A binder for this site has to satisfy the backbone hydrogen bonds of an exposed strand edge while covering the hydrophobic side chains on either side and accommodating the charges around them. The target was an HTH domain-containing protein from Chitinophagaceae, possibly a single domain of it.

Target sequence: MTTDIFDRIKRIDRLIQTKGTGTAGELAEKLCISRAQTYEYLNLMKDFGAPIKYCKYRQSYYYEEEGSFITSFINKRVLAERI

Starting minibinder of 70 residues: DEKYMLLLWKKKYDKNGEPIYPIGVVQLPDGTFEVFWFIQYPDGSFKLIPIQDPELEKRILKRLEKLASQ

Predicted structure:
């Protein structure tokens, strides 16, 4: 359930990289979520620092500066060491 | 060894040698989230440091909790 959030972000990330999101409504359709949730995901990704912009001529979101969202597994000990 | 899923934003090119502090999030086994900054090194290794922007941390956690409840 909560794993779906990271998977959706990765899916949106891929669509933004390939300029295949469509409008916000079309992206919501592709993700099978509401338009409001789609904006929540986009805003969350921006809060992480992703430079998301919208191009009306391409009808797609895109990254102003190239990058990607990365998922990785980290050991429990790495979390403990930060404190 | 337990492993947690980490999510972060990474710029494709970071060649200026300056430290970068991408924001990362992990999901803990109880389903809650923790937010922090990374220091990413050229060899691919990283170090976690506490986020020092409580307004941004609060905003990220609020969005995650909202999305998780839906």
């Amino acid at each position: 359930m909560t794993t779906d959030i990271f998977d959706r972000i990765k899916r949106i990330d891929r669509l933004i990289q390939t300029k295949g999101t469509g409008t916000a409504g079309e992206l919501a359709e592709k993700l099978c979520i509401s338009r409001a949730q789609t904006y929540e995901y986009l805003n969350l990704m921006k809060d992480f620092g992703a430079p998301i912009k919208y191009c009306k001529y391409r009808q797609s979101y895109y990254y102003e500066e190239e990058g990607s969202f990365i998922t990785s597994f980290i050991n429990k000990r790495v979390l403990a060491e930060r404190i | 060894d337990e492993k947690y899923m980490l999510l972060l934003w990474k710029k494709k090119y970071d060649k200026n040698g300056e430290p970068i502090y991408p924001i990362g999030v992990v999901q803990l086994p109880d389903g809650t989230f923790e937010v922090f900054w990374f220091i990413q090194y050229p060899d691919g290794s990283f170090k976690l440091i506490p986020i020092q922007d409580p307004e941004l941390e609060k905003r990220i956690l609020k969005r995650l909790e909202k999305l998780a409840s839906q």

The binder's first strand paired with the target's strand from S68 to I74, and its helix lay against target Q37 to D47. All structures were generated by a model, and every effect on binding was predicted from them, not measured.

### Trial 1

The swaps K3L/V26I changed binder K3, which lay against target F73 and I74, and second-strand V26, which touched target I74 and L79. The pair came out level in the prediction and was not kept. L3 traded I74 for N75 and I26 retained both partners, suggesting an even exchange.

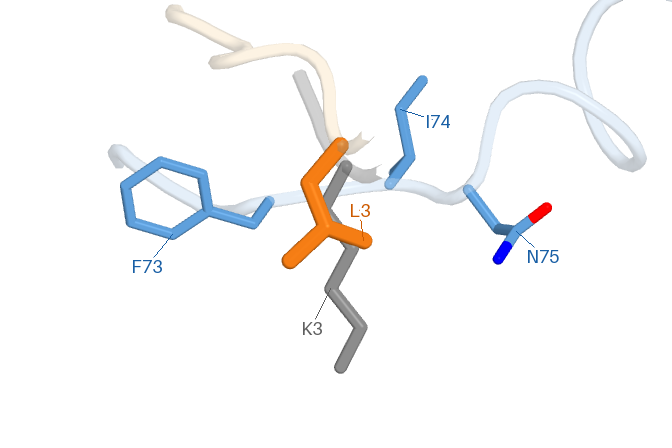
K3L beside target F73, I74 and N75, with the old side chain gray, the new one orange and target residues blue. Each close-up shows one of several predicted models, with close polar atoms joined by dashes; the text goes by what most predictions agree on, which may be fewer bonds.

### Trial 2

W9Y/Y13R replaced first-strand W9, which sat among target F48 to P51, Y63 and G67 to F69, and loop residue Y13, which grazed target E66. The prediction was essentially unchanged, and the start stood. Y9 lost only F48, while R13 found no lasting partner. A smaller aromatic ring apparently filled this pocket adequately.

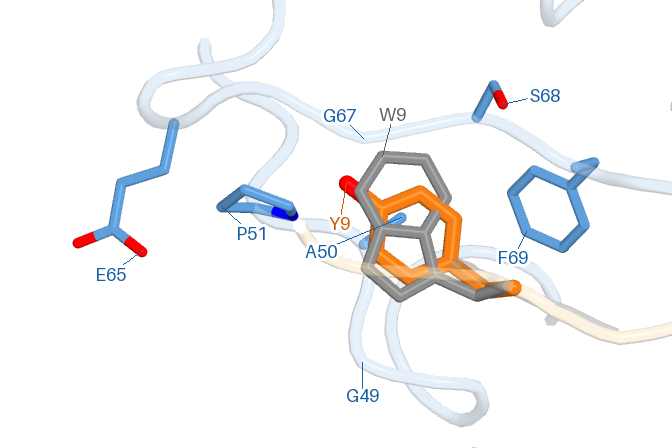
W9Y among target G49, A50, P51 and G67 to F69.

### Trial 3

L6T/L8V altered two leucines that paired with the backbone of target S72 and I70 and rested on I74 and I70. This variant finished level and was set aside. The pairing survived, and T6 added hydrogen bonds to S72, perhaps offsetting V8's lost packing against I70.

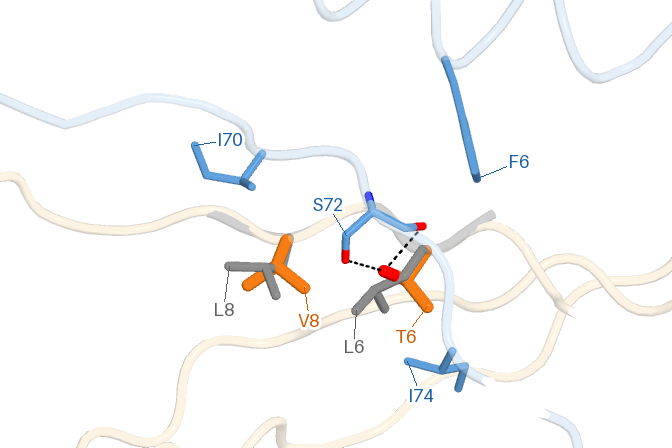
L6T/L8V with target F6, I70, S72 and I74.

### Trial 4

Before M5N/L48F, binder M5 touched target F6, T71 and F73, and fourth-strand L48 touched target V78, L79 and R82. The prediction hardly moved, so neither swap stayed. N5 lost T71, while F48 exchanged L79 for I74 and gained a backbone hydrogen bond with target I83. Gains and losses may have cancelled.

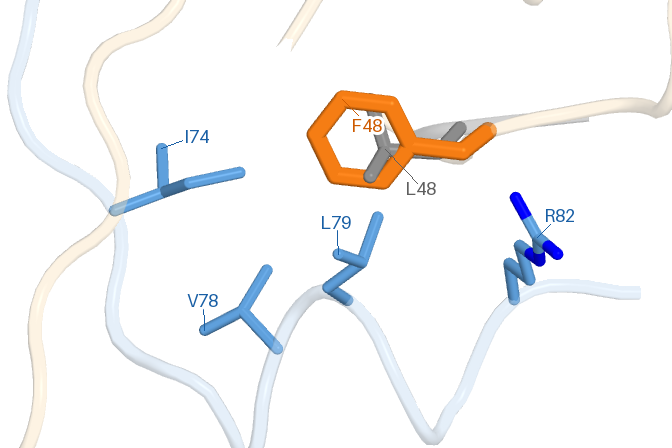
L48F with target I74, V78, L79 and R82.

### Trial 5

K12I/L67S replaced a loop lysine salt-bridged to target E66 and a helix leucine nestled against target I5, E40 and Y41. The variant came out far behind in the prediction and was discarded. I12 kept its backbone hydrogen bond and reached target G67 but lost the salt bridge, and S67 no longer touched E40. The missing charge pair, the reduced hydrophobic cover or both could have been responsible.

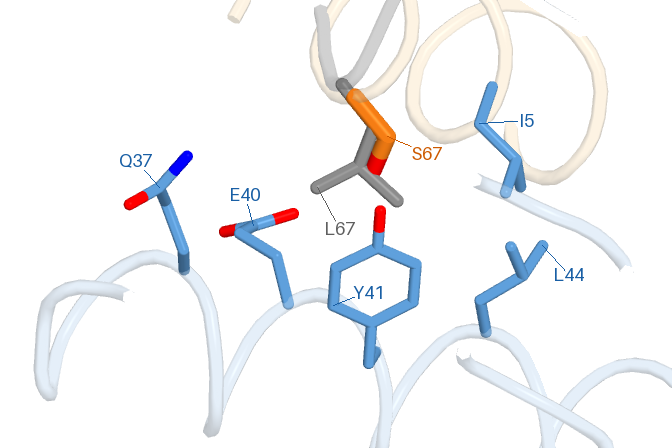
L67S with target I5, Q37, E40, Y41 and L44.

### Trial 6

Y4I/K12R changed the same lysine along with Y4, which paired with target I74 and lay on K76 and L79. It tied with the start and was dropped. I4 preserved those contacts and R12 kept the bridge to target E66, although binder Q27 left target T2. Retaining packing and charge probably sufficed.

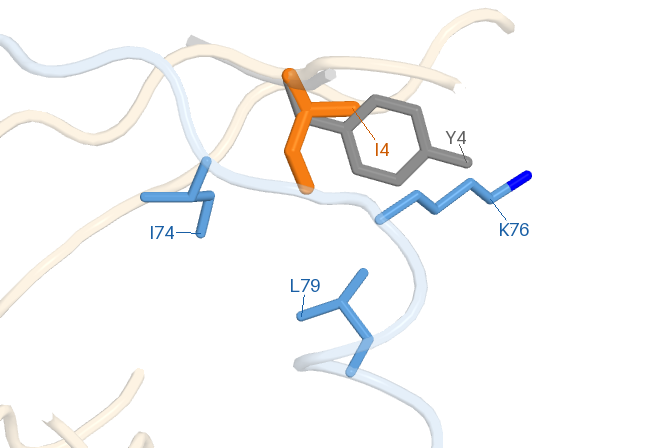
Y4I beside target I74, K76 and L79.

### Trial 7

In E34R/L56D, the outgoing third-strand glutamate had formed a salt bridge with target R82, and the helix leucine had touched target D47. The result was level in the prediction, leaving the start in place. R34 put a like charge near R82, and D56 had no stable contact. The original interactions may have contributed little.

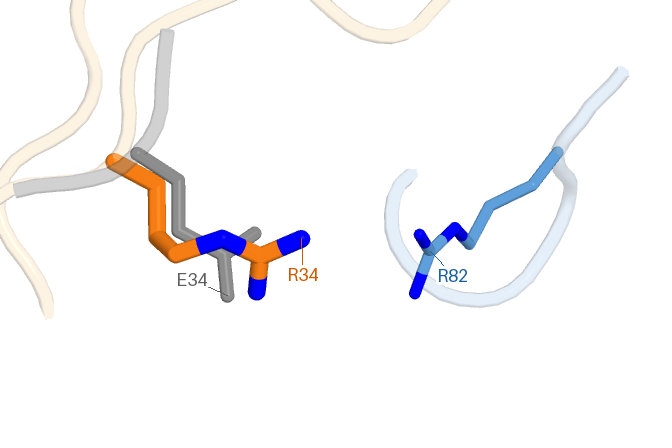
E34R near target R82.

### Trial 8

Y13K/K66R replaced the tyrosine skimming target E66 and a helix lysine that packed against and salt-bridged target E40. Neither design came out ahead, and the start was retained. K13 made no persistent contact, while R66 lost the packing but kept the bridge, plausibly the more useful part.

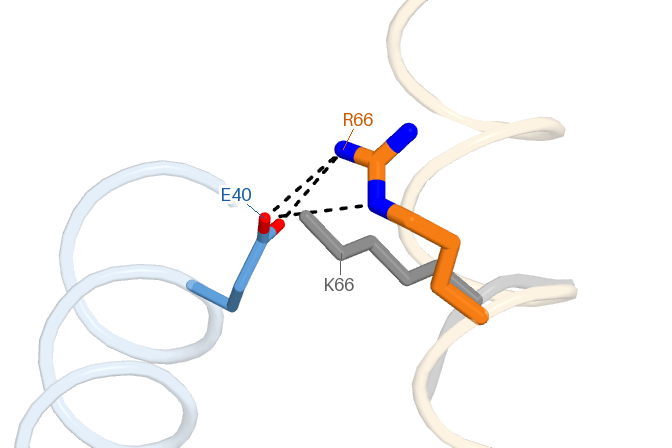
K66R beside target E40.

### Trial 9

K3A/Y13M shortened the lysine lying on target F73 and I74 and again replaced the tyrosine near target E66. The prediction showed no clear change, and nothing was adopted. A3 still touched F73, and M13 had no regular partner, so neither original side chain seemed essential.

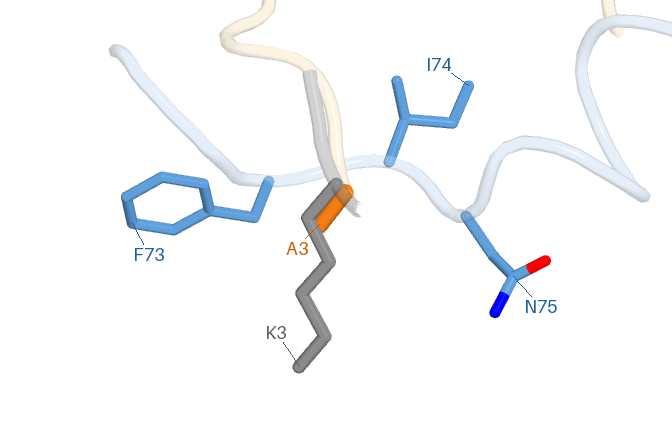
K3A with target F73, I74 and N75.

### Trial 10

G24N/G31A added side chains at two binder sheet positions: G24 had brushed target F48, and G31 had no consistent contact. The pair ended level and was left out. N24 and A31 only grazed target F48 and T2, respectively. Gains elsewhere at target E66 and R82 may have balanced binder Q27's loss of T2.

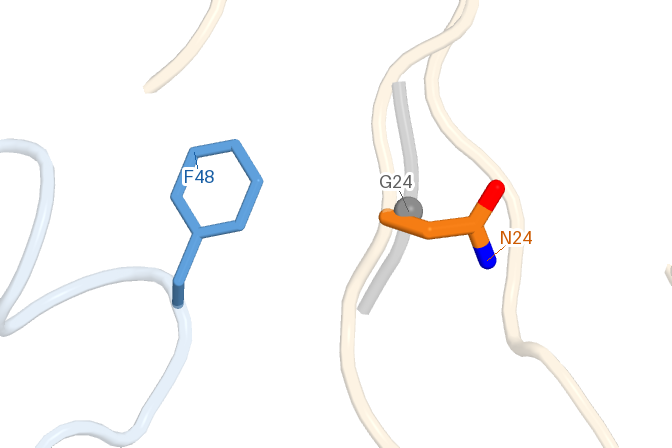
G24N near target F48.

### Trial 11

L6M/L8Y returned to the first-strand leucines resting on target I74 and I70. This pair came out ahead in the prediction and became the best design so far. M6 and Y8 kept the same partners and backbone bonds. Elsewhere, binder W9 reached target E66 and binder F36 reached target R82, while some contacts with target T2, F6 and F48 lapsed. The longer side chains may have covered the isoleucines more fully, but neither swap was tested alone.

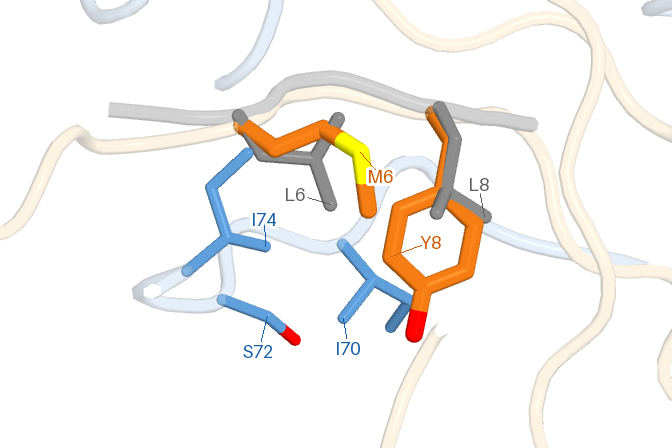
L6M/L8Y with target I70, S72 and I74.

### Trial 12

On that background, F33N/R59K replaced third-strand F33, now against target I5, and helix residue R59, salt-bridged to target D47. The prediction put the variant behind, and it was rejected. K59 kept the bridge, and N33 hydrogen-bonded to target T2 instead of touching I5. Binder M6 lost target I74, and binder I23 and I60 lost target F48, although binder L7 regained it. Poorer hydrophobic packing overall was a plausible cause.

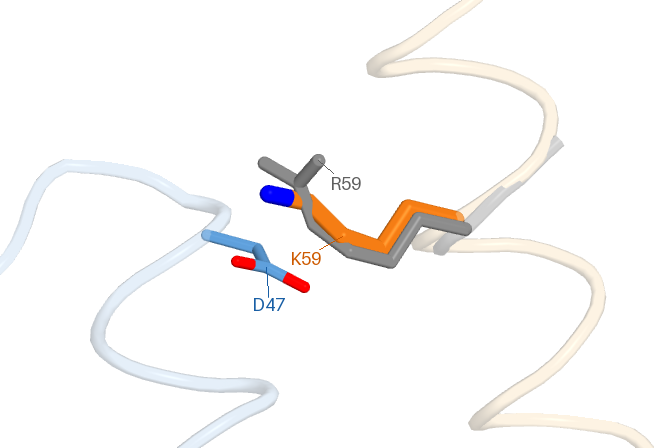
R59K beside target D47.

### Trial 13

K3Q/M5L altered two binder residues that shared target F73, with K3 also touching target I74 and M5 touching target F6 and T71. It drew level with the best design so far and was not carried forward. Q3 lost I74 and L5 lost F6, possibly compensated by a new hydrogen bond from binder Y8 to target S72.

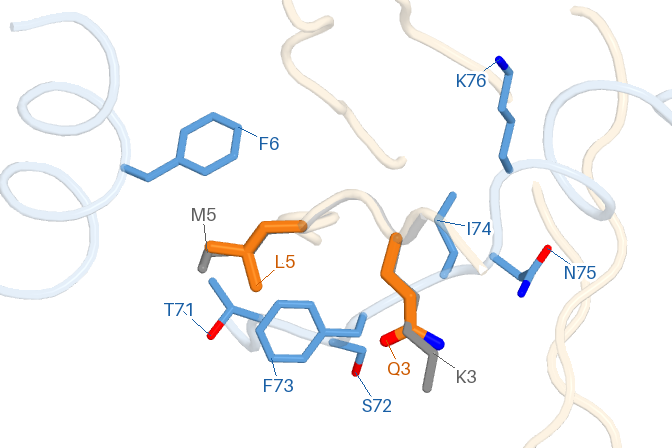
K3Q/M5L with target F6 and T71 to K76.

### Trial 14

I23P/V25G changed the second strand, where I23 touched target F48 and V25 touched target F6 and F48. The prediction stayed about the same, and the swaps were dropped. Both new residues made only glancing contact. Binder L7 regained F48 and binder D1 formed a salt bridge with target R77, which might have made up the difference.

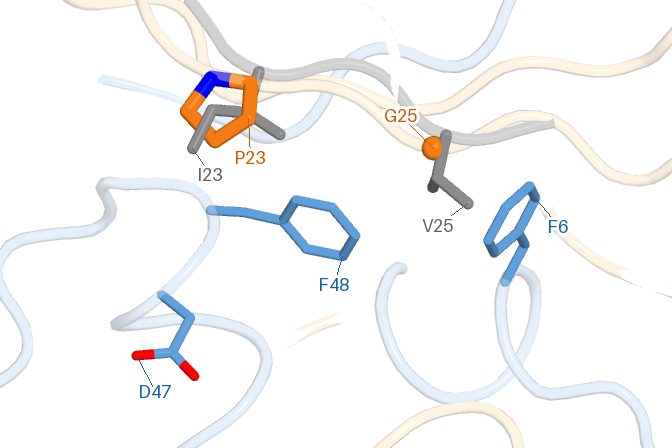
I23P/V25G near target F6, D47 and F48.

### Trial 15

M5L/L48V replaced the methionine on target F6, T71 and F73 and the leucine on target V78, L79 and R82. The variant came out ahead in the prediction, and both swaps joined the best design so far. L5 kept F6 and F73, V48 kept L79 and R82, and binder F33 regained F6, while binder K10 lost target I70. These contacts did not readily explain the gain. M5L had been level alongside K3Q, hinting at a role for V48 or the combination without isolating either.

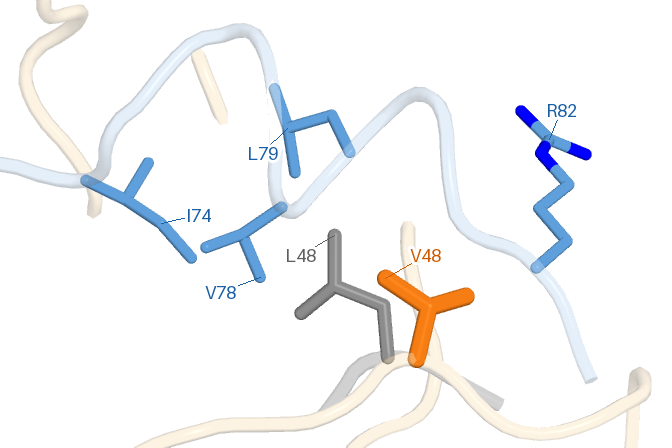
L48V with target I74, V78, L79 and R82.

### Trial 16

K3Q/I23P changed the lysine on target F73 and I74 and an isoleucine that by now only skimmed target D47 and F48. Together they came out behind in the prediction and were discarded. Q3 and P23 made the same contacts, leaving the loss unexplained. Each swap had appeared earlier in a level pair, so their effect probably depended on context.

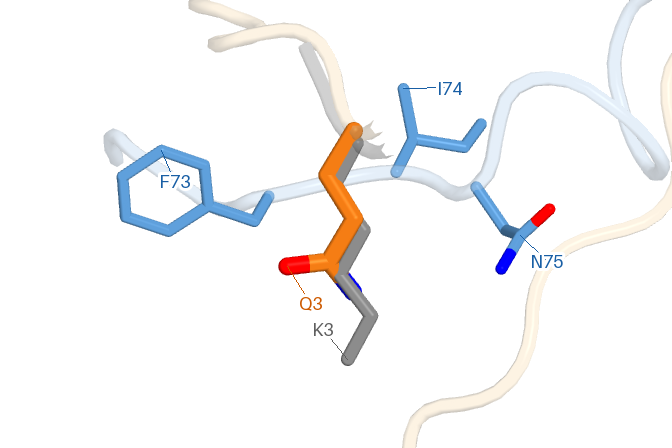
K3Q beside target F73, I74 and N75.

### Trial 17

E2K/L5F reversed a charge near the binder's N-terminus that had paired with target K76, and enlarged the leucine on target F6 and F73. This design fell behind in the prediction and was not kept. K2 retained the backbone hydrogen bond but lost the salt bridge, while F5 added target T71. Charge reversal was a likely cost, though crowding by the ring could not be excluded.

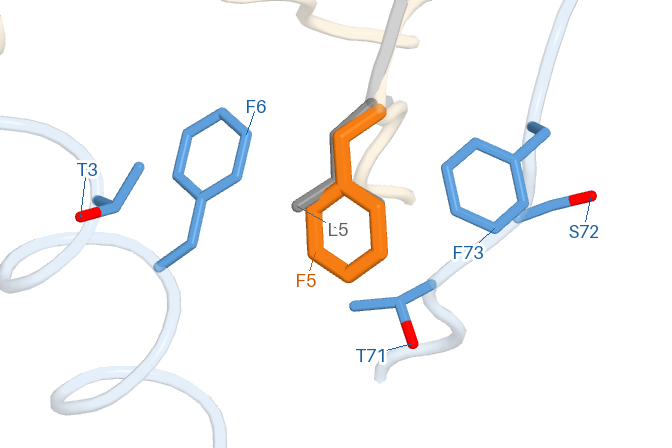
L5F among target T3, F6, T71, S72 and F73.

### Trial 18

D14Q/V48F replaced a loop aspartate with no lasting target contact and the valine against target L79 and R82. The outcome was level, so the best design so far stood. Q14 remained unengaged, and F48 traded L79 for target V78. As in trial 4, the site seemed to accept a ring without clear benefit.

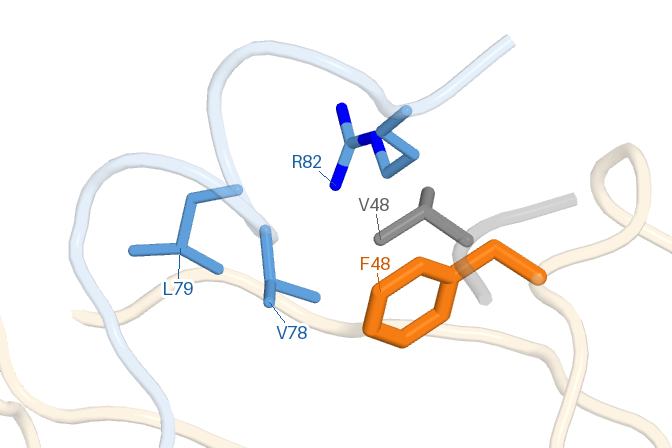
V48F with target V78, L79 and R82.

### The design and its lessons

The overall best design, from trial 15, carried M5L/L6M/L8Y/L48V. It came out far ahead of the start in the prediction, with a confidently modelled interface.

Final sequence: DEKYLMLYWKKKYDKNGEPIYPIGVVQLPDGTFEVFWFIQYPDGSFKVIPIQDPELEKRILKRLEKLASQ

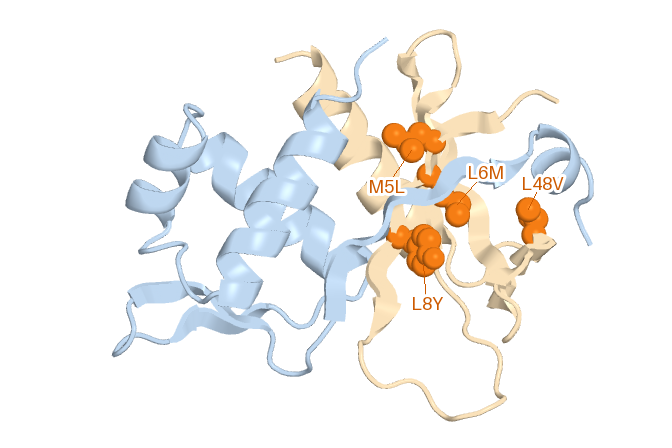
The whole final complex, with the target pale blue, the binder pale orange and side chains that differ from the start as orange spheres.

The predictions favored a binder strand paired along target S68 to I74 and lined with hydrophobic side chains. Methionine at binder position 6 together with tyrosine at 8 suited target I74 and I70, and either tryptophan or tyrosine at 9 served in the pocket by target P51 and F69. Leucine at 5, against target F6 and F73, was favored together with valine at 48, against target L79 and R82, although phenylalanine at 48 was tolerated.

Around that strand, the favored designs kept an acid at binder position 2 for target K76, a base at 12 for target E66, and hydrophobic residues at 33 and 67 over target I5 and its surroundings. Position 13 tolerated varied side chains. Because swaps came in pairs, the predicted warnings applied to combinations: avoid losing the charge at 12 along with the leucine at 67, a polar 33 with lysine at 59, glutamine at 3 with proline at 23, and a positive charge at 2 with a bulky ring at 5.